Researcher: A phenylalanine in one of the target's loops meets two binder helices at once. The target is a STAS domain-containing protein, with this sequence: MLKPSVQVHKVDDHLLAEFWDCLRLDPAPTLELREIYDRHVKEGGAPCVVIDLGGVGFAGSSALGNFVALQRSARQNGGRVVFCHVDPTVAEVFRASKLDKLFEFVADRDAAAAAVRRGEAPAPAEPESAPPRPAGPTPGGLSRLRRKRSGPESD

The starting minibinder has 83 residues: SRREQAREVLRRYRAELEELKREFREEARERGVSRRDVGRYNIRGLAKGNELKEEYDVDEELLRAMFRLGDEFLSFLMEVAAQ

The two are predicted to dock like this:
């Protein structure tokens, strides 16, 4: 039996996370993703991550908790977390946990990349030099009031 | 006390999960269970945890303890379904 793992790739404007041998999302690979993300942003990387859940059939409470913590980190850094290739049963786990409003779900990696790029609104003249800090309940990524979506849109 | 409330929340959560485990074993024995059944029961377990989180003031330590129970429950479901 191969060990569950996460592989993270740096793409132009986001990280891309893939889970290998993760029929079930375990705490360890999802915690590793949090650590990789935090390091990436600390080093000045773009604060967006696409999480490809292809092959994942189950998600337990701890993995969901790690995704919430990751979303919090992304919000604090003006970034976004976008899920793709989410099996309908796993998508229902997010809905049942009331996390569907926190996250964006799209059909595939191309749709996820497009979603990340839509978040790059033209900078206002004043605050481009510093990413906005979350001041209220809704930081940058999740505050996309004009395009809020949960679940796959392309299917 | 807060400590007593946390113990009560965990006791209630365990009880709900144990009832779901009994139900799942019975279904497995009577007709077998599939990956889809594991998913459905996992969601039922999560819903019970969410109800408790809405009813009580759940701090971070209690939340982590509830996460562990939920993870153990999913392990149980998958183990039964693999038999």
């Amino acid at each position: 039996m191969l060990k569950p793992s996460v592989q993270v790739h740096k793409v132009d404007d986001h990280l891309l996370a893939e889970f290998w041998d993760c029929l079930r999302l375990d705490p360890a690979p999802t915690l590793e993703l949090r650590e990789i993300y935090d390091r990436h942003v600390k080093e000045g990387g773009a604060p967006c991550v696409v999480i490809d859940l292809g092959g994942v059939g189950f998600a337990g409470s701890s993995a969901l908790g790690n995704f919430v913590a990751l979303q919090r980190s992304a919000r604090q850094n003006g970034g976004r977390v976008v899920f793709c290739h989410v099996d309908p049963t796993v998508a229902e786990v997010f809905r049942a946990s009331k996390l569907d409003k926190l996250f964006e779900f799209v059909a595939d990696r191309d749709a996820a990349a497009a979603a990340v790029r839509r978040g790059e609104a033209p900078a206002p003249a004043e605050p481009e030099s510093a990413p906005p800090r979350p001041a209220g309940p809704t930081p940058g990524g999740l505050s996309r009031l004009r395009r809020k979506r949960s679940g796959p849109e392309s299917d | 006390s807060r400590r007593e409330q946390a113990r009560e929340v965990l006791r209630r959560y365990r009880a709900e999960l144990e009832e779901l485990k009994r139900e799942f074993r019975e279904e497995a024995r009577e007709r077998g269970v599939s990956r889809r059944d594991v998913g459905r029961y996992n969601i039922r377990g999560l819903a019970k945890g969410n109800e408790l989180k809405e009813e009580y003031d759940v701090d971070e330590e209690l939340l982590r303890a509830m996460f562990r129970l939920g993870d153990e429950f999913l392990s149980f479901l998958m183990e039964v379904a693999a038999q």

How do they fit together?

Modeller: Every structure and binding verdict here comes from computation, not experiment. That phenylalanine is the target's F58. Binder helix 2 runs past it toward the target's V93 and K98, while helix 3 lies against the target's R24, F58, S61 and S62. Each step mutates the binder, starting from the best design so far.

Researcher: The first step is E54→Q/D71→F/L74→M. E54 forms a salt bridge with the target's K98, D71 hydrogen-bonds to its S61 and S62, and L74 rests on its R24 and F58. What happens?

Modeller: This is expected to be a much weaker binder, with no reliable pose. Phenylalanine cannot make aspartate's hydrogen bonds and glutamine lacks glutamate's charge, but the blame cannot be divided.

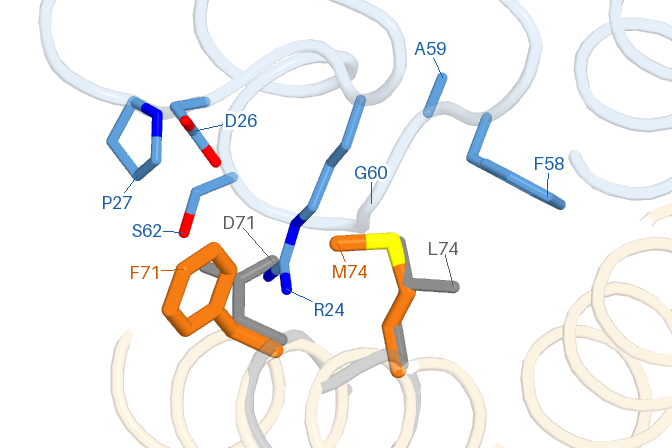
D71→F/L74→M laid onto the earlier pose near target R24, F58 and S62, with old side chains gray, new ones orange and target residues blue. These views use one predicted model apiece and draw its polar contacts as dashes; the description keeps to bonds found in a majority of the models.

Researcher: What about G39→F/N42→A/L46→A? G39 grazes the target's F58 and T89, N42 hydrogen-bonds to its A59 backbone, and L46 touches its V93.

Modeller: We expect a weaker binder. The pose shifts, and F39 covers the target's F58, T89, V90 and V93, but A42 has no steady contact and A46 meets A96 instead. The added packing apparently fails to repay the losses.

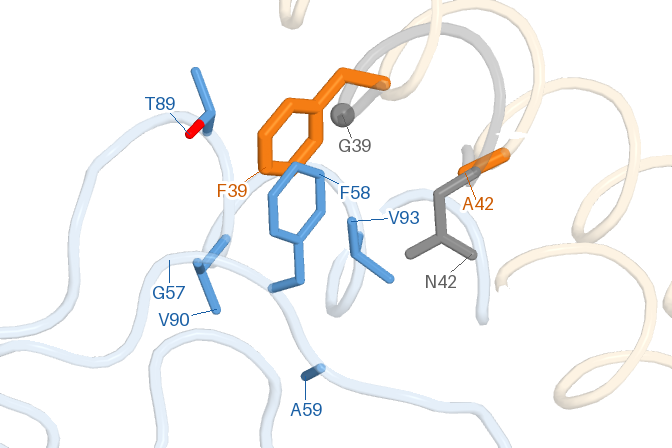
G39→F/N42→A near target F58, A59, T89 and V93.

Researcher: And L74→F alone, replacing the leucine against the target's R24 and F58?

Modeller: A much weaker binder is expected, and no convincing complex forms. Perhaps the rigid ring does not fit among these neighbours.

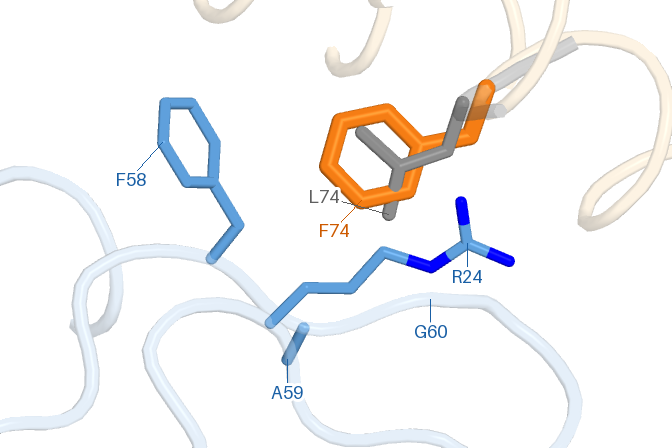
L74→F beside target R24, F58, A59 and G60.

Researcher: Take I43→F/N50→Y/L74→V. I43 touches the target's E92 and V93, N50 hydrogen-bonds to its A96 backbone, and L74 contacts R24 and F58.

Modeller: That too is expected to be a far weaker binder, without a dependable pose. Two larger rings could crowd helix 2, or valine could fall short of the target.

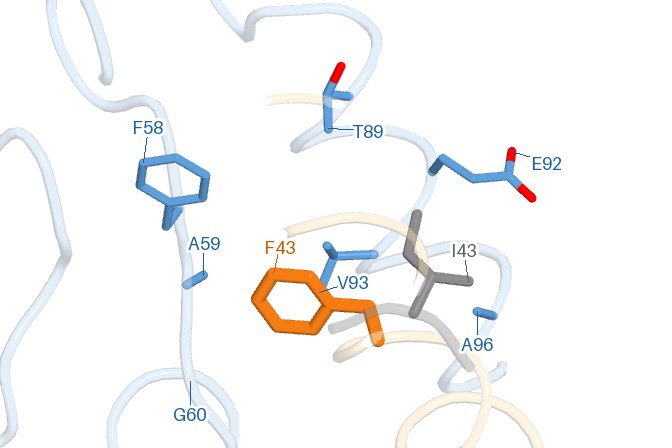
I43→F laid onto the earlier pose near target E92, V93 and A96.

Researcher: R35 leans on the target's F58. What does R35→F do?

Modeller: Predicted binding is about unchanged. F35 keeps that contact and adds the target's L23, so the arginine's charge seems dispensable.

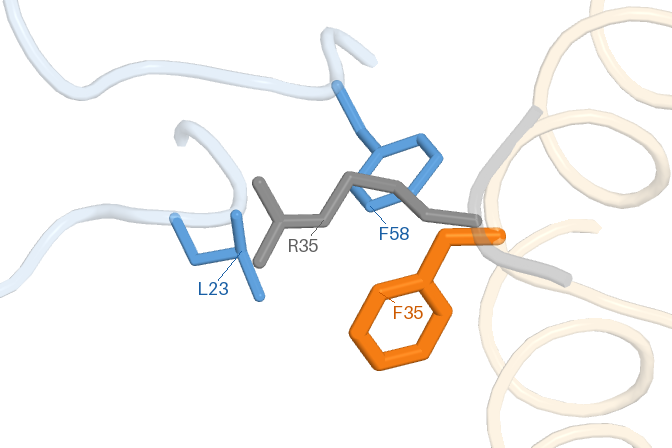
R35→F beside target L23 and F58.

Researcher: How about R35→K/I43→M/F67→A? Their target partners are F58 for R35, E92 and V93 for I43, and S61, S62 and G65 for F67.

Modeller: It is expected to be an equally strong binder, roughly. K35 stays on F58, M43 also reaches A96, and A67 loses only G65. The ring at 67 may contribute little, though the mutations could offset one another.

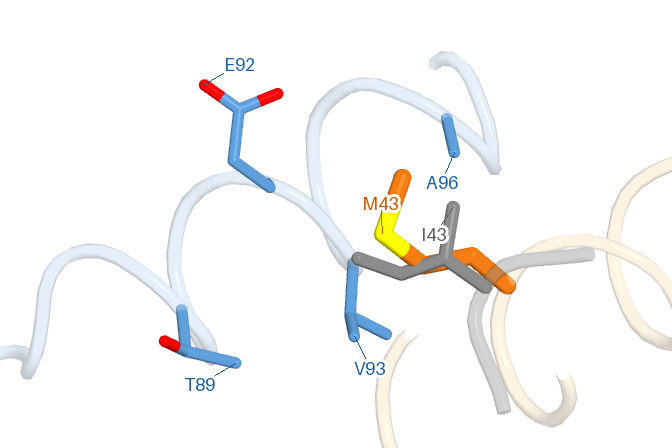
I43→M beside target T89, E92, V93 and A96.

Researcher: Consider I43→H/D71→H/L74→Y. I43 sits on the target's E92 and V93, D71 bonds to S61 and S62, and L74 meets R24 and F58.

Modeller: The expectation is a much weaker binder, with its placement uncertain. Polar rings replace two greasy side chains and a compact hydrogen-bond acceptor, and any of them might fit poorly.

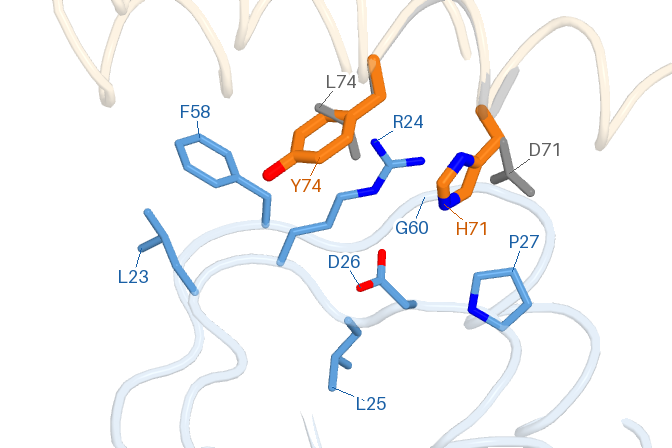
D71→H/L74→Y laid onto the earlier pose near target R24, D26, F58 and G60.

Researcher: And E54→A/F67→M/L74→A? E54 pairs with the target's K98, F67 covers S61, S62 and G65, and L74 touches R24 and F58.

Modeller: Again we expect a far weaker binder, lacking a credible pose. The alanines remove a charge pair and most of a hydrophobic side chain, both plausible causes.

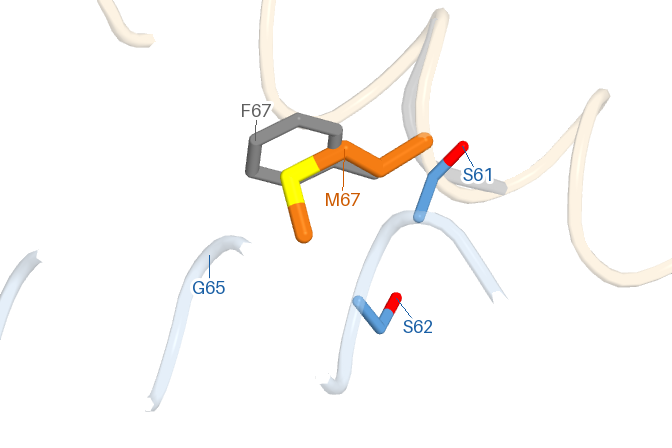
F67→M laid onto the earlier pose near target S61, S62 and G65.

Researcher: M78 lies against the target's L23, R24 and F58. What comes of M78→F?

Modeller: This is expected to be a stronger binder, and it becomes the best design so far. F78 contacts R24 and F58, and a flat ring may suit arginine and phenylalanine better than a flexible chain does. The gain comes even though the L23 contact goes, N50 loses its hydrogen bond and L74 leaves F58.

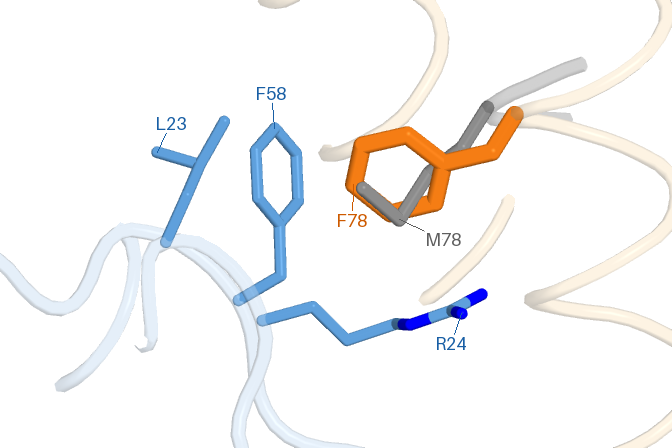
M78→F beside target L23, R24 and F58.

Researcher: With F78 carried forward, L74 touches only the target's R24. What about L74→H?

Modeller: A far weaker binder is expected, with no settled pose. Histidine may be costly to bury here without a hydrogen-bond partner.

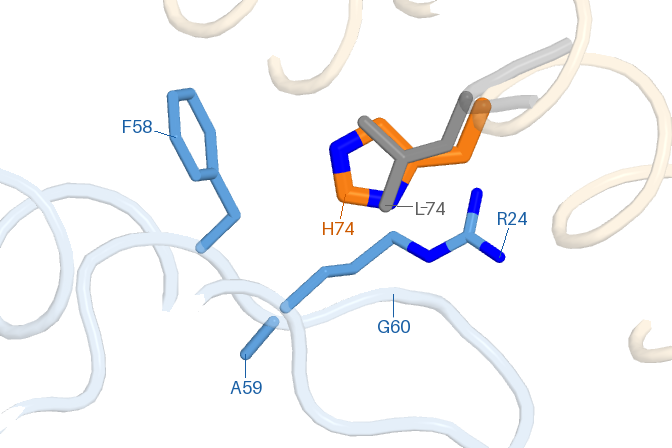
L74→H beside target R24, F58, A59 and G60.

Researcher: And N42→A alone, at the asparagine bonded to the target's A59 backbone?

Modeller: It is expected to be a much weaker binder. A42 makes no lasting contact and the pose moves. This isolated mutation suggests that the hydrogen bond holds helix 2 in register with the loop.

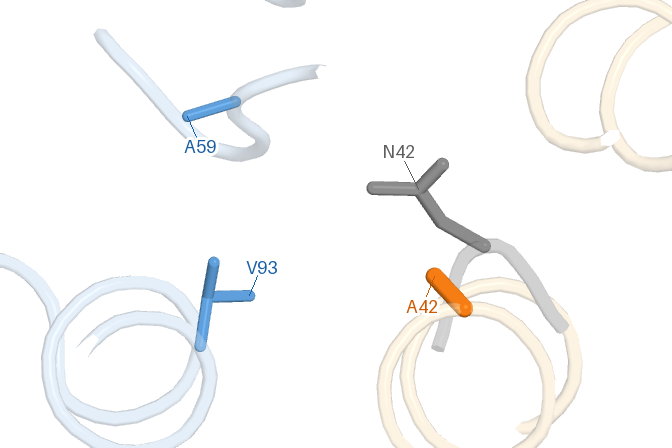
N42→A near target A59 and V93.

Researcher: Next is F67→I/G70→M/D71→Q. F67 rests on the target's S61, S62 and G65, G70 brushes S61, and D71 bonds to both serines.

Modeller: We expect a much weaker binder, and the pose is unresolved. Methionine adds bulk where glycine allowed a close approach, and glutamine may overshoot aspartate's partners.

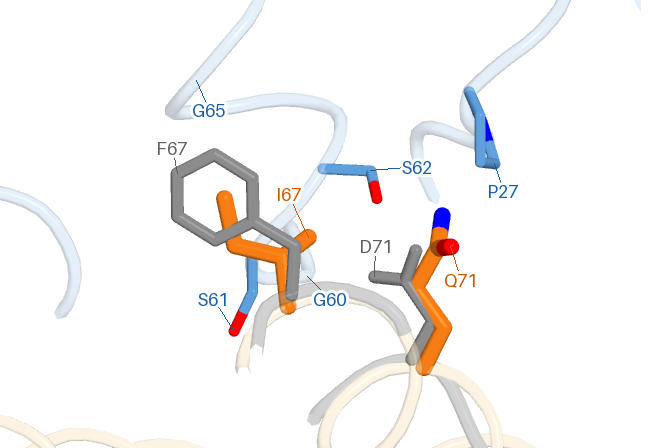
F67→I/D71→Q laid onto the earlier pose near target S61, S62 and G65.

Researcher: What about K21→M/L74→F/S75→D? K21, in helix 1, has no steady target contact, L74 touches the target's R24, and S75 hydrogen-bonds to it.

Modeller: Together they are expected to make a stronger binder, now the best design so far. In a shifted pose, F74 spreads over the target's R24, F58, A59 and G60. D75 forms a salt bridge with R24, despite the like charge of the target's D26 nearby. M21 stays off the interface, and D71 loses its bond to the S61 backbone.

L74→F alone was predicted to hurt the starting design, so the ring probably depends on its surroundings, perhaps F78 or D75. No single mutation can take the credit.

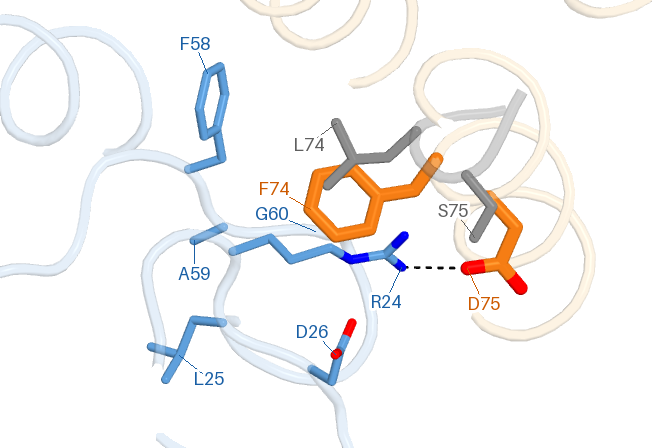
L74→F/S75→D near target R24, D26, F58, A59 and G60.

Researcher: Keeping all three, what does F78→L do where the ring meets the target's R24 and F58?

Modeller: That is expected to be a far weaker binder, with no trustworthy pose. Leucine is hydrophobic too, so the ring's size or flat face probably matters.

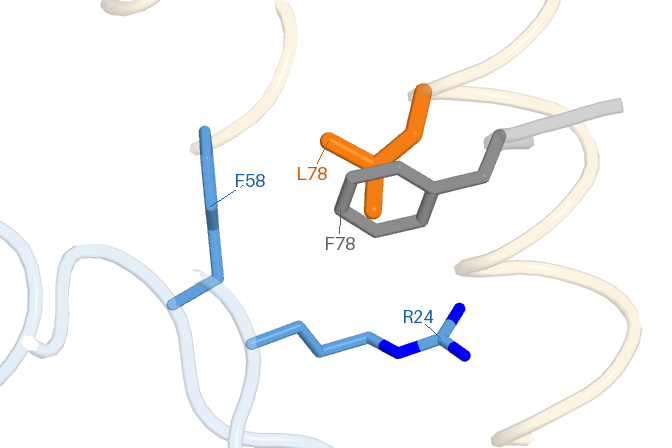
F78→L beside target R24 and F58.

Researcher: Take V38→R/G39→Y/D75→E. V38 touches the target's F58, G39 skims it, and D75 pairs with R24.

Modeller: The prediction is a much weaker binder that finds no clear placement. Two large side chains may crowd F58, or the longer acid may sit badly between R24 and D26.

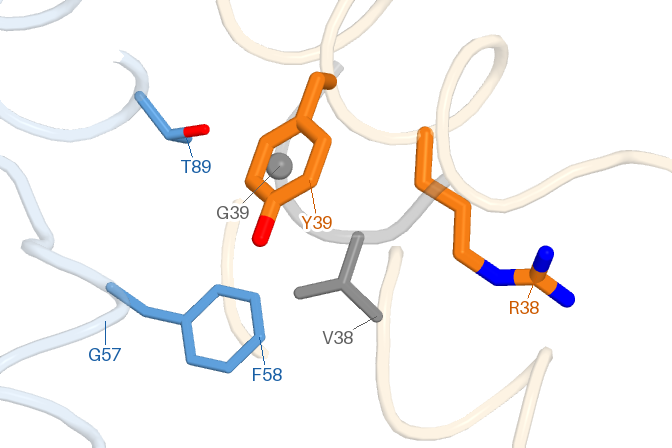
V38→R/G39→Y near target G57, F58 and T89.

Researcher: F67 now touches the target's S61 and G65. How does F67→N fare?

Modeller: A stronger binder is expected, making this the best design so far. N67 touches only S61, but the pose shifts and D71 regains its bond to the S61 backbone. A smaller, polar neighbour may let the aspartate settle against the serines.

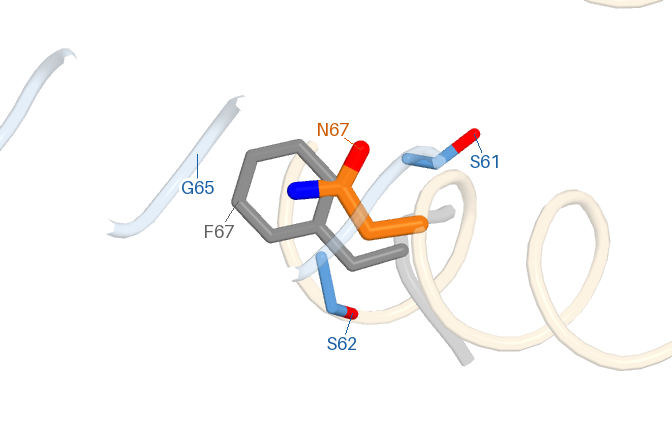
F67→N beside target S61, S62 and G65.

Researcher: With N67 kept, N50 lies against the target's K98. What about N50→H?

Modeller: It is expected to be neither a stronger nor a weaker binder, so N50 stays. H50 still touches K98, while E54 loses its salt bridge, which therefore seems inessential here.

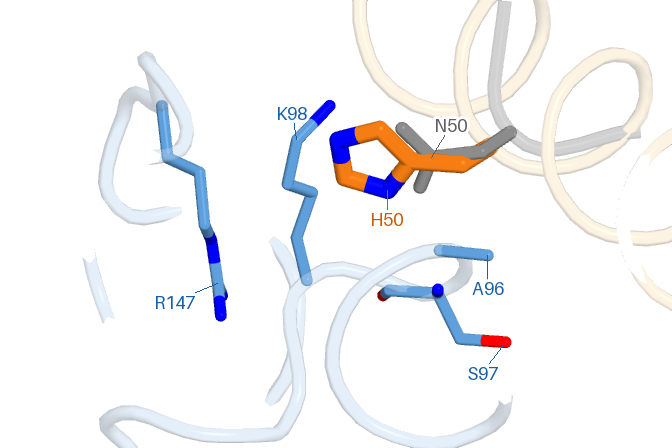
N50→H near target A96, S97 and K98.

Researcher: And R35→V/L46→H/E54→H? R35 contacts the target's F58, L46 now nestles against S61, L64 and V93, and E54 pairs with K98.

Modeller: We expect a far weaker binder, with no secure pose. Polar histidine against L64 and V93 is a likely cause, though it is not isolated.

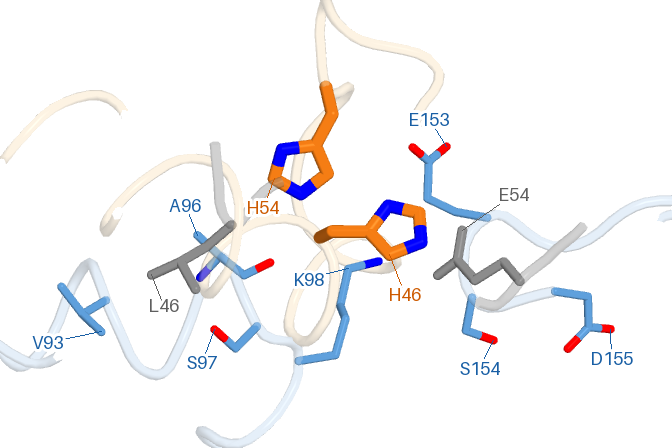
L46→H/E54→H laid onto the earlier pose near target V93, A96 and K98.

Researcher: What of A47→F/E54→N/F78→N? A47 just reaches the target's A96, E54 pairs with K98, and F78 rests on R24 and F58.

Modeller: This is expected to be a much weaker binder, again without a reliable pose. Losing the ring at 78 may be enough, given the leucine result, though F47 could also crowd the interface.

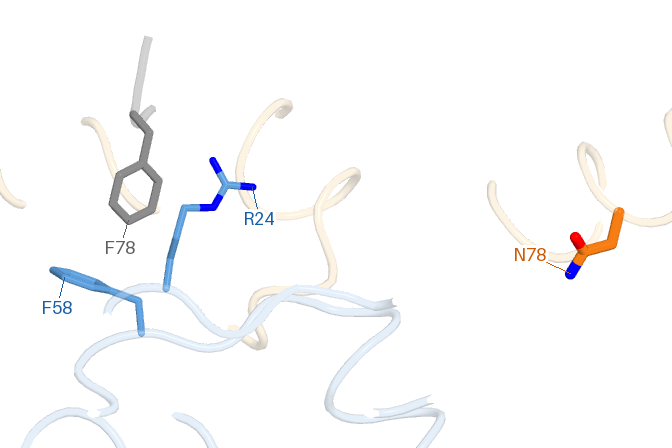
F78→N laid onto the earlier pose near target R24 and F58.

Researcher: Which design is best overall?

Modeller: The one carrying K21→M/F67→N/L74→F/S75→D/M78→F. It is expected to be a much stronger binder than the start, and its modelled interface is confident. Its sequence is: SRREQAREVLRRYRAELEELMREFREEARERGVSRRDVGRYNIRGLAKGNELKEEYDVDEELLRAMNRLGDEFFDFLFEVAAQ

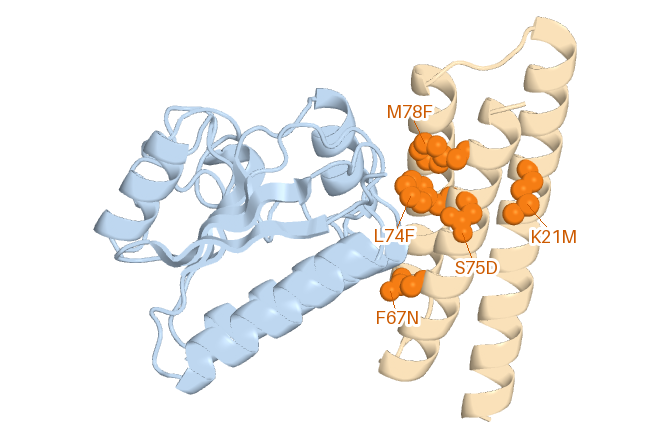
The whole final complex, with the target pale blue, the binder pale orange and side chains that differ from the start as orange spheres.

Researcher: So what does this target want from a binder?

Modeller: The predictions favor aromatic packing on the target's R24 and F58, from binder F78 and, in the right surroundings, F74, with D75 pairing with R24. They favor N42 bonding to the target's A59 backbone, and D71 bonding to its S61 and S62 beside a small polar residue at 67, although D71 is never mutated alone. Hydrophobic I43 and L46 cover the target's V93, and V38 meets F58. Positions 35 and 50 tolerate some change.

The predictions argue against removing N42's hydrogen bond, putting histidine at 74 or trading the ring at 78 for leucine. Extra bulk at 38, 39, 47 or 70 is suspect, but only on the evidence of combined mutations.